A phenylalanine on a short strand, set between two pairs of cysteines, marks the binding site on this target, a RanBP2-type domain-containing protein from an unclassified Fibrobacter. The structures and outcomes described here were all computed, and none was measured by experiment.

Target sequence: MGWHCPKCNFMVEDGAFQCMACGYHQETRLILTSGVGNKWRTLISAEITRRTYKRLYPDTEHQYIPRNEGEHPFSVIKDAENNWFLQVNGKSPVAVTLNGNLCDPAREYLLNNGDSISIASRSDSSRQVAPLTVSFILKDAV

Starting minibinder, 70 residues: HMSFDDLVEWMRRNAPAAAASEEAFREFARRFREAVQRIGLTREERELLRELREEIREEFRRRHPEYAHQ

This is the structural model for those sequences.
């Protein structure tokens, strides 16, 4: 079952956070979950940095991710319609994959529940590490 | 392998049928989200797509006045 849009009463499907009929949008928190079960979350657009990876994978050395500002691997971007996008940082020394596919820094990729984001080598994108799983909760849910 | 232009063509081709009913419109929205994820969008493409989605919403609301507000 879905939810009735409070603005226009259109029945929105389960798993969708935006009413297609009128554009009303529910605000969500984006959650990144590591392969070891640690979580990081945000209500607003954020850079995903070496510190973020240290929280998500505390027993791994992340020397491949520089501490320098402006060299983080990617950002998560919330747009005016409360959709979340992956934005790869072209100045970062590492590459990023979304569901196994190399992401172009000139493009932004819509994030869906269950998506996997990994760090890759720029020289060998088939070698991927530190996977993060994307999920969402409503802003007010906790 | 779908490009941005392919996505726009798909939206235009499928929007009339999508506007026929609530169920059709929800299915269109679902397929739209799946397609967008795979192609990645430049900022300019994302803005153009937003404009097209609003046109499609307006057509749906025109055919289904019960969802038109204000």
């Amino acid at each position: 079952m879905g939810w009735h849009c409070p603005k226009c009463n259109f029945m929105v499907e389960d798993g969708a956070f935006q009413c297609m009929a009128c554009g009303y949008h529910q605000e969500t928190r984006l959650i990144l979950t590591s392969g070891v079960g640690n979580k990081w979350r945000t209500l607003i657009s954020a850079e995903i940095t070496r510190r973020t990876y240290k929280r998500l994978y505390p027993d791994t050395e992340h020397q491949y991710i520089p501490r320098n500002e402006g060299e983080h691997p990617f950002s998560v971007i919330k747009d005016a319609e409360n959709n979340w996008f992956l934005q790869v940082n072209g100045k970062s020394p590492v590459a990023v994959t979304l569901n196994g596919n190399l992401c172009d820094p000139a493009r932004e990729y819509l994030l869906n529940n269950g998506d996997s984001i990994s760090i890759a080598s720029r020289s060998d994108s088939s070698r991927q590490v530190a996977p993060l799983t994307v999920s969402f909760i409503l802003k007010d849910a906790v | 392998h779908m490009s941005f232009d392919d996505l726009v063509e798909w939206m235009r081709r499928n929007a009339p049928a999508a506007a026929a009913s609530e169920e059709a419109f929800r299915e269109f929205a679902r397929r739209f989200r799946e397609a967008v994820q795979r192609i990645g969008l430049t900022r300019e493409e994302r803005e153009l797509l937003r404009e097209l989605r609003e046109e499609i919403r307006e057509e749906f609301r025109r055919r289904h006045p019960e969802y038109a507000h204000q």

The binder's second helix ran from the target's Phe10 and Met20 toward its Leu110 and Asp115. The following loop lay along target Arg107 and Glu108, and the third helix returned past Glu81 to Ala21. All mutations were made in the binder, and the starting design served as the first running best.

Trial 1 was Phe25→Tyr + Arg30→Leu + Arg50→Lys. On the target, Phe25 had rested against Phe10 and Met20, Arg30 had grazed Glu13, and Arg50 had touched Glu81. As a result of these mutations, predicted affinity held about level, and the running best stayed. The new residues kept the same partners, and Tyr25 added a hydrogen bond to the Met20 backbone. Binder Arg57 lost contact with target Gly23, so small gains and losses may have cancelled.

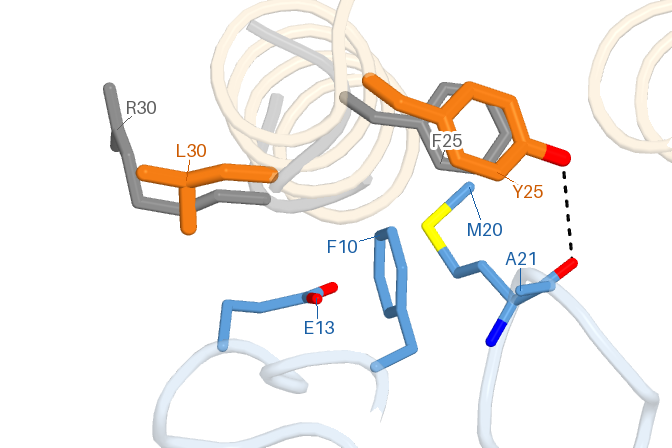
Phe25→Tyr and Arg30→Leu beside target Phe10, Glu13, Met20 and Ala21, with old side chains gray, new ones orange and target residues blue. Only one of the repeated predictions is pictured each time, with dashes for its possible hydrogen bonds; the description keeps to bonds found in a majority of the models.

Trial 2, Leu41→Phe, changed a loop residue whose backbone hydrogen-bonded to that of target Glu108. Against the running best, it was predicted to leave binding much the same, and it was not kept. Phe41 preserved the bond, which needs no particular side chain, while the binder's links from Gln37 to target Asn112 and from Arg53 to target Glu81 lapsed.

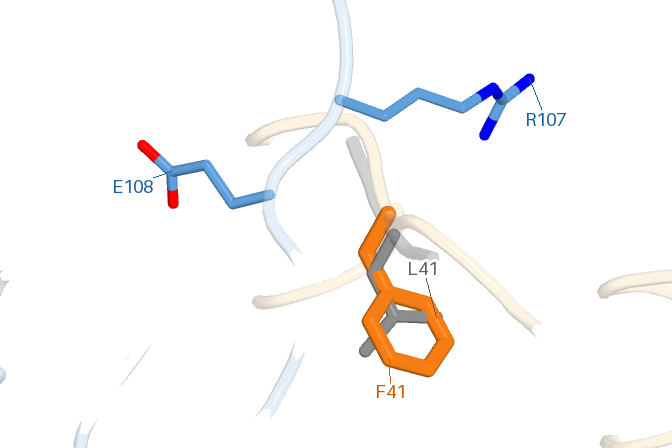
Leu41→Phe beside target Arg107 and Glu108.

Trial 3 combined Arg26→His + Gln37→Phe + Glu45→Arg. Arg26 had touched target Phe10, Met11 and Glu13 and bonded to the Met11 backbone. Gln37 had hydrogen-bonded to target Asn112 and Asp115, and Glu45 had formed a salt bridge with target Arg107. The variant was modelled as a far weaker binder and was dropped. No reliable bound structure emerged. Phenylalanine cannot make glutamine's hydrogen bonds, and Arg45 would face another positive charge, so either may have contributed.

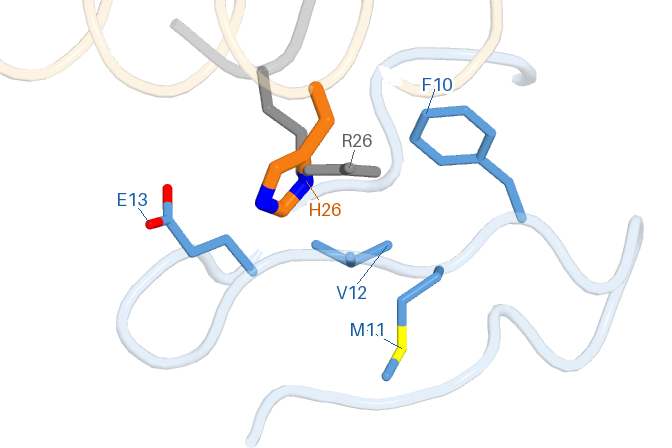
Arg26→His beside target Phe10, Met11, Val12 and Glu13.

Trial 4 was Met11→Ile + Phe25→Ile + Glu55→Ala. Binder Met11 and Glu55 had no lasting contact with the target, whereas Phe25 met its Phe10 and Met20. Binding-wise, the variant was predicted to be improved, and it became the running best. Ile25 kept both hydrophobic partners, Ile11 and Ala55 stayed clear of the target, and binder Arg30 gained a salt bridge to target Glu13. A better fit or a steadier binder fold could explain the gain, but no single mutation could be credited.

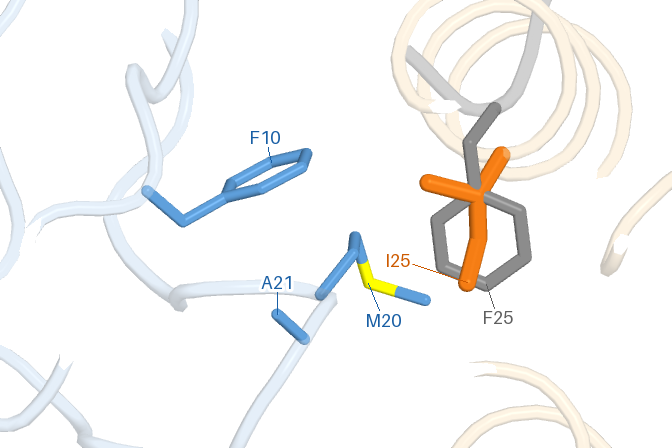
Phe25→Ile beside target Phe10, Met20 and Ala21.

Trial 5, Thr42→Asp, altered a loop residue that only brushed target Ala106 and Arg107. As a result, predicted affinity decreased, and Thr42 was retained. Asp42 brushed the same residues and formed no salt bridge with the arginine. The contacts did not explain the loss.

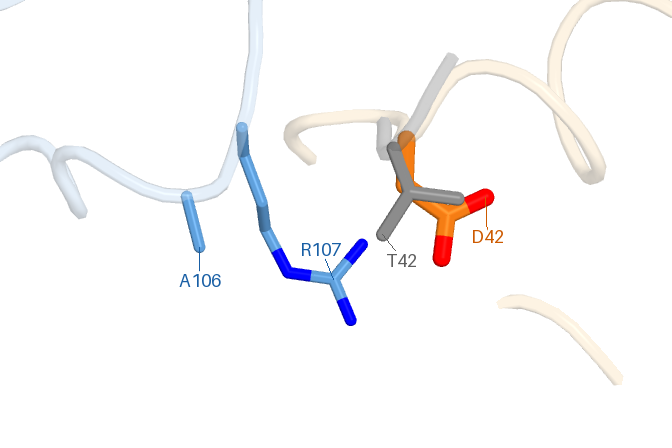
Thr42→Asp beside target Ala106 and Arg107.

Trial 6 paired Glu22→Asp + Arg33→Gln. Glu22 had leaned on target Phe10, while Arg33 had hydrogen-bonded to target Asn83 and Asn112 and lain against Leu110. Compared with the running best, the pair was predicted to leave binding about unchanged, and it was set aside. Asp22 still reached Phe10, and Gln33 held only the bond to Asn112. The arginine's extra reach apparently added little here.

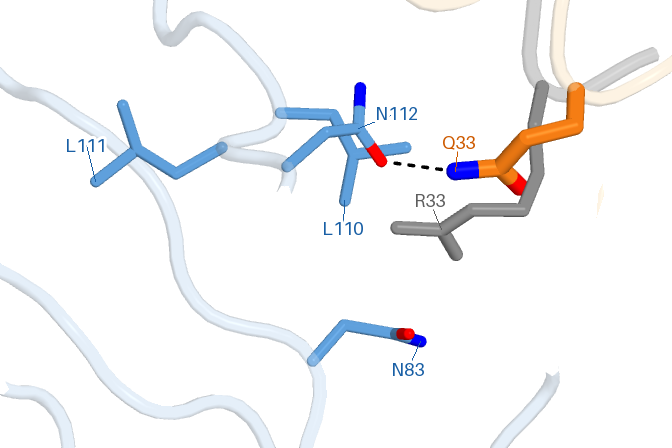
Arg33→Gln beside target Asn83, Leu110, Leu111 and Asn112.

Trial 7, Gln37→Asn, shortened a side chain that touched target Asn112 and hydrogen-bonded to it and to Asp115. This variant was computed to be a far stronger binder and became the running best. Asn37 kept the bond to Asp115 and exchanged Asn112 for the backbone of target Leu110. With one methylene fewer, the amide probably sat at a better distance from these partners and had less flexibility to lose on binding.

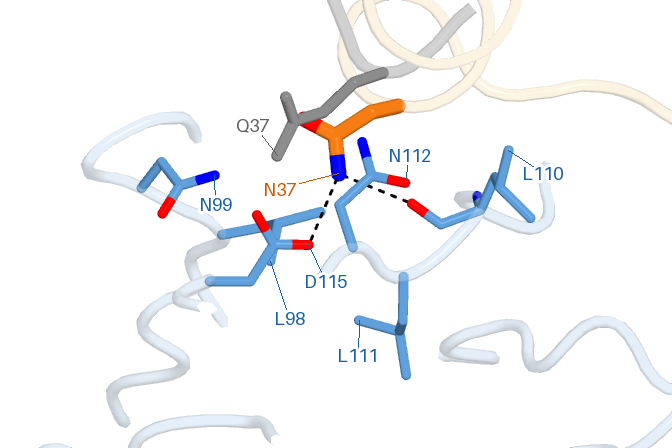
Gln37→Asn among target Leu98, Asn99, Leu110, Leu111, Asn112 and Asp115.

Trial 8, Arg46→Ala, truncated a third-helix residue that lay against target Phe85 and formed a salt bridge with Glu108. Predicted binding was severely impaired, so Arg46 stayed. The binder shifted on the target, with Ala46 now touching Leu110 and binder Arg33 and Val36 losing their packing against that leucine. Arginine offers both a long nonpolar stem and a charged tip, and together these probably fixed the binder's position.

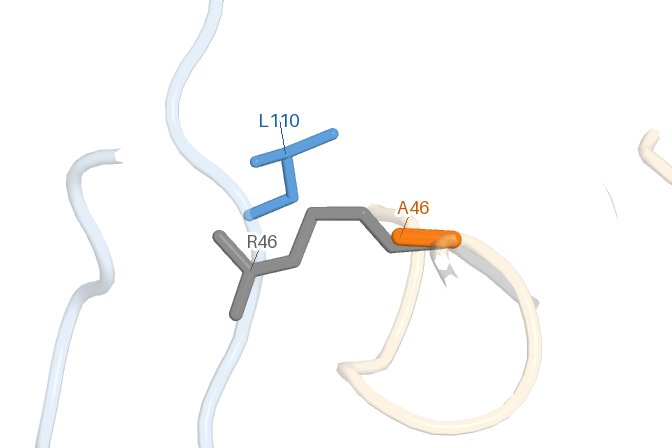
Arg46→Ala beside target Leu110, with the old binder laid onto the new pose.

Trial 9 was Asn37→Arg + Arg50→Leu + Tyr67→Phe. Asn37 had bonded to target Asp115 and the Leu110 backbone, Arg50 had skimmed target Glu81, and Tyr67 had touched target Phe10 and Ala21. With these mutations, predicted affinity fell sharply, and the running best stood. Arg37 touched Asn112 and formed a salt bridge with Asp115 but lacked the backbone bond. Leu50 met Glu81, and Phe67 kept only Phe10. Losing the short amide was a plausible cause, though the other mutations may have shared in it.

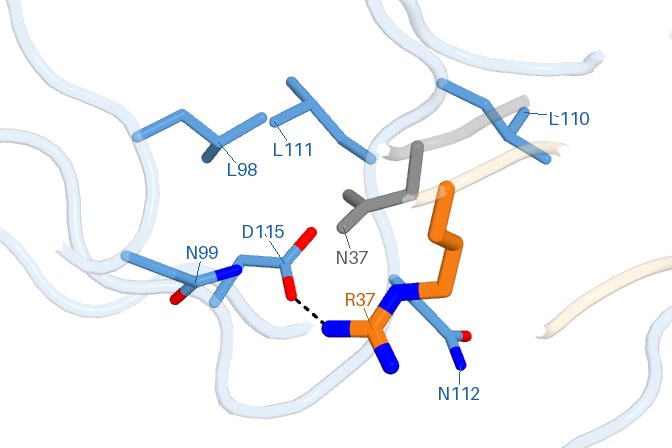
Asn37→Arg among target Leu98, Asn99, Leu110, Leu111, Asn112 and Asp115.

Trial 10, Val36→Met, lengthened a residue that sat against target Leu110. It was predicted to bind about as well as the running best and was not adopted. Met36 kept Leu110, added a backbone hydrogen bond with it and reached target Phe85. The spot seemed to have room for a longer hydrophobic side chain without rewarding one.

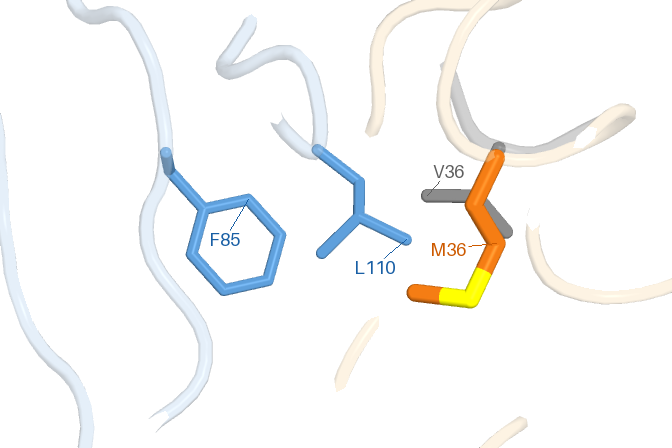
Val36→Met beside target Phe85 and Leu110.

Trial 11 combined Ile25→Val + Ala29→Ile + Asn37→Ser. Ile25 had touched target Phe10 and Met20, Ala29 had touched Met20, and Asn37 had bonded to target Leu110 and Asp115. The variant was modelled as a much weaker binder and was discarded. Val25 and Ile29 met only Met20, Ser37 touched Leu110 without asparagine's hydrogen bonds, and binder Arg30 lost target Glu13. Valine and serine were probably too short for their former partners, although their effects could not be separated from that of Ile29.

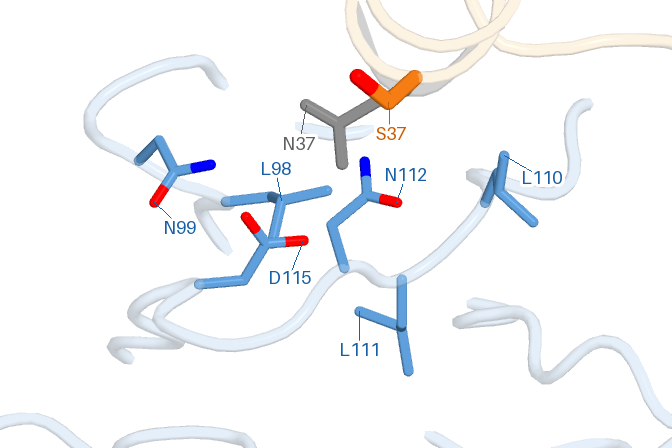
Asn37→Ser among target Leu98, Asn99, Leu110, Leu111, Asn112 and Asp115.

Trial 12 was Ile25→Ala + Arg26→Gln + Ile39→Tyr. Ile25 had spanned target Phe10 and Met20, Arg26 had touched Phe10 and bonded to the target's Met11 backbone, and Ile39 had grazed target Arg107 and Tyr109. Binding-wise, the variant was predicted to be badly impaired, and it was dropped. Gln26 kept the arginine's contacts and added Glu13, and Tyr39 remained peripheral. Ala25 no longer reached Phe10, while binder Ala29 and Arg30 lost target Met20 and Glu13 respectively. As with valine, too little bulk at position 25 was a likely contributor.

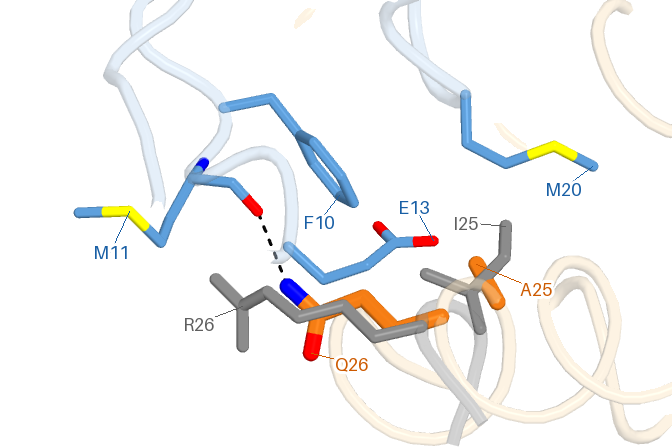
Arg26→Gln and Ile25→Ala beside target Phe10, Met11, Glu13 and Met20.

Trial 13 paired Ala29→Gly + Leu41→Asp. Ala29 had rested on target Met20, and Leu41 had bonded backbone to backbone with target Glu108. As a result of the pair, predicted affinity increased, making this the running best. Gly29 only skimmed Met20, Asp41 kept the backbone bond, and binder Arg38 gained contact with target Asn101. The helix and loop may have settled more favorably, but the contacts gave no clear reason, and neither mutation was tested alone.

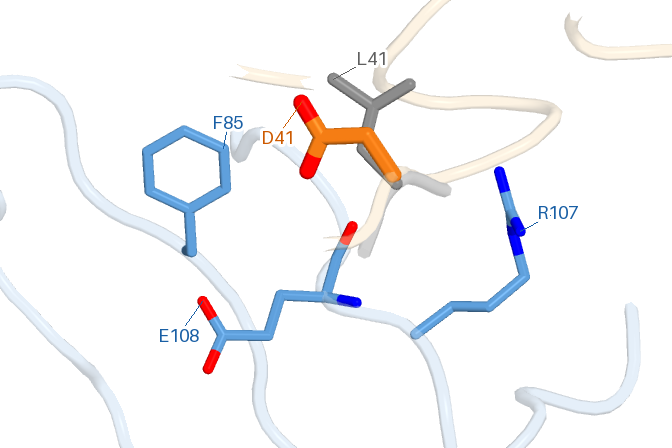
Leu41→Asp beside target Phe85, Arg107 and Glu108.

Trial 14 tested Arg26→His alone, replacing a residue that touched target Phe10 and bonded to the target's Met11 backbone. Against the running best, it was predicted to leave binding essentially unchanged, and Arg26 remained. His26 kept those contacts and added target Glu13, while binder Tyr67 lost target Asn9. This suggested that the other mutations had driven the loss in trial 3, though the background had since changed.

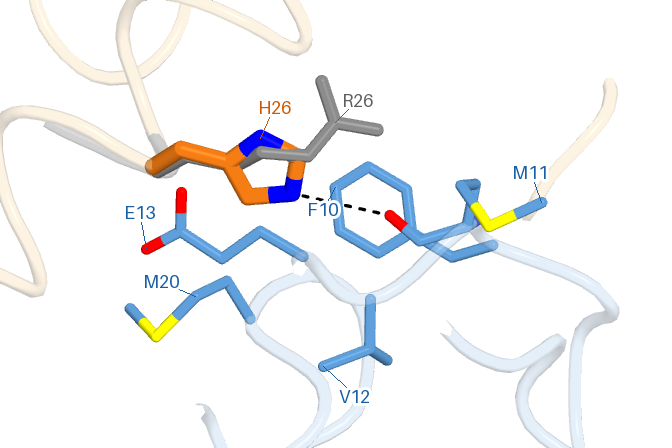
Arg26→His beside target Phe10, Met11, Val12, Glu13 and Met20.

Trial 15 was Gly40→Asn + Asp41→Glu + Phe60→Met. The backbones of Gly40 and Asp41 had bonded to target Arg107 and Glu108 respectively, and Phe60 had covered target Phe10 and Ala21. The variant was computed to be a far weaker binder and was rejected. It could not be placed on the target with confidence. Glycine permits backbone angles that most residues resist, so the loop may have been distorted, and losing the aromatic ring at position 60 may also have mattered.

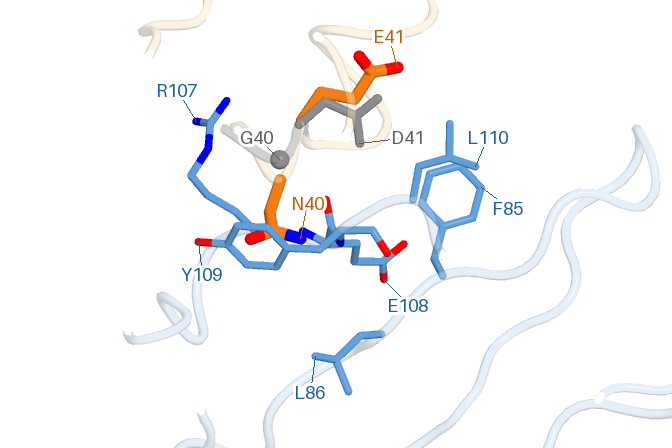
Gly40→Asn and Asp41→Glu near target Phe85, Leu86 and Arg107 through Leu110, with the variant laid onto the earlier design's pose.

Trial 16 combined Arg26→Glu + Ile39→Met + Asp41→Asn. Arg26 had engaged target Phe10 and Met11, and the backbones of Ile39 and Asp41 had bonded to target Arg107 and Glu108. Predicted binding was greatly impaired, and the running best stood. Both backbone bonds survived, and binder Arg43 gained a salt bridge to Glu108 while Arg38 lost target Asn101. Glu26 still touched Phe10, but its hydrogen bond moved to the backbone of target Glu13, bringing like charges close. Repulsion was a reasonable suspect, given that histidine had been tolerated there, but it was not isolated.

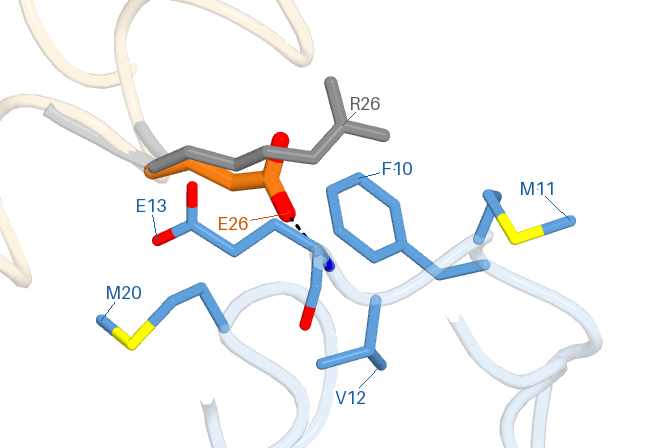
Arg26→Glu beside target Phe10, Met11, Val12, Glu13 and Met20.

Trial 17, His69→Tyr, changed a tail residue in faint contact with target Lys7 and Cys8. Predicted affinity held roughly steady, and the mutation was not kept. Tyr69 lay against target Lys7 and Cys22, but packing from a probably mobile tail seemed to count for little.

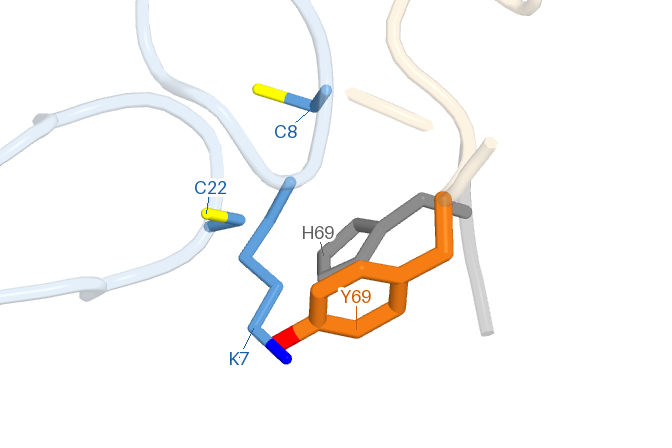
His69→Tyr beside target Lys7, Cys8 and Cys22.

The overall best was the design from trial 13, carrying Met11→Ile + Phe25→Ile + Ala29→Gly + Gln37→Asn + Leu41→Asp + Glu55→Ala. It was predicted to bind far better than the starting design, with a confidently modelled interface.

Final sequence: HMSFDDLVEWIRRNAPAAAASEEAIREFGRRFREAVNRIGDTREERELLRELREAIREEFRRRHPEYAHQ

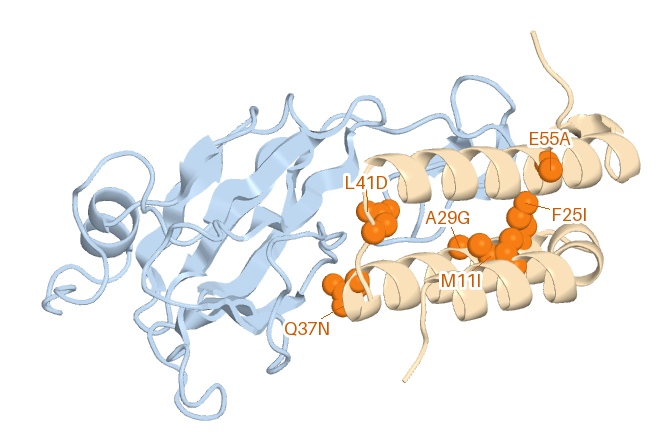
The final complex, with the target pale blue, the binder pale orange and the side chains that differ from the start shown as orange spheres.

The predictions favored two binder residues most clearly, each supported by a single mutation. One was the short amide of Asn37, bonded to target Asp115 and the Leu110 backbone. The other was Arg46, spanning target Phe85 and Glu108. Around target Phe10, Met20 and Ala21, they favored hydrophobic cover from Phe60 and from a residue at 25 large enough to reach Phe10, such as isoleucine. The best design also kept Gly40 and Asp41 in the loop bonded to target Arg107 and Glu108, an acid at 45 facing Arg107, and arginines facing target Glu13 and Glu81.

The substitutions tried at binder positions 22, 33, 36 and 69 made little predicted difference, so extra contacts alone were no guide. The predictions argued directly against alanine at 46 and aspartate at 42. Less certainly, because these came in combinations, they disfavored phenylalanine, arginine or serine at 37, valine or alanine at 25, replacing Gly40 or Phe60, and placing like charges opposite target Glu13 or Arg107.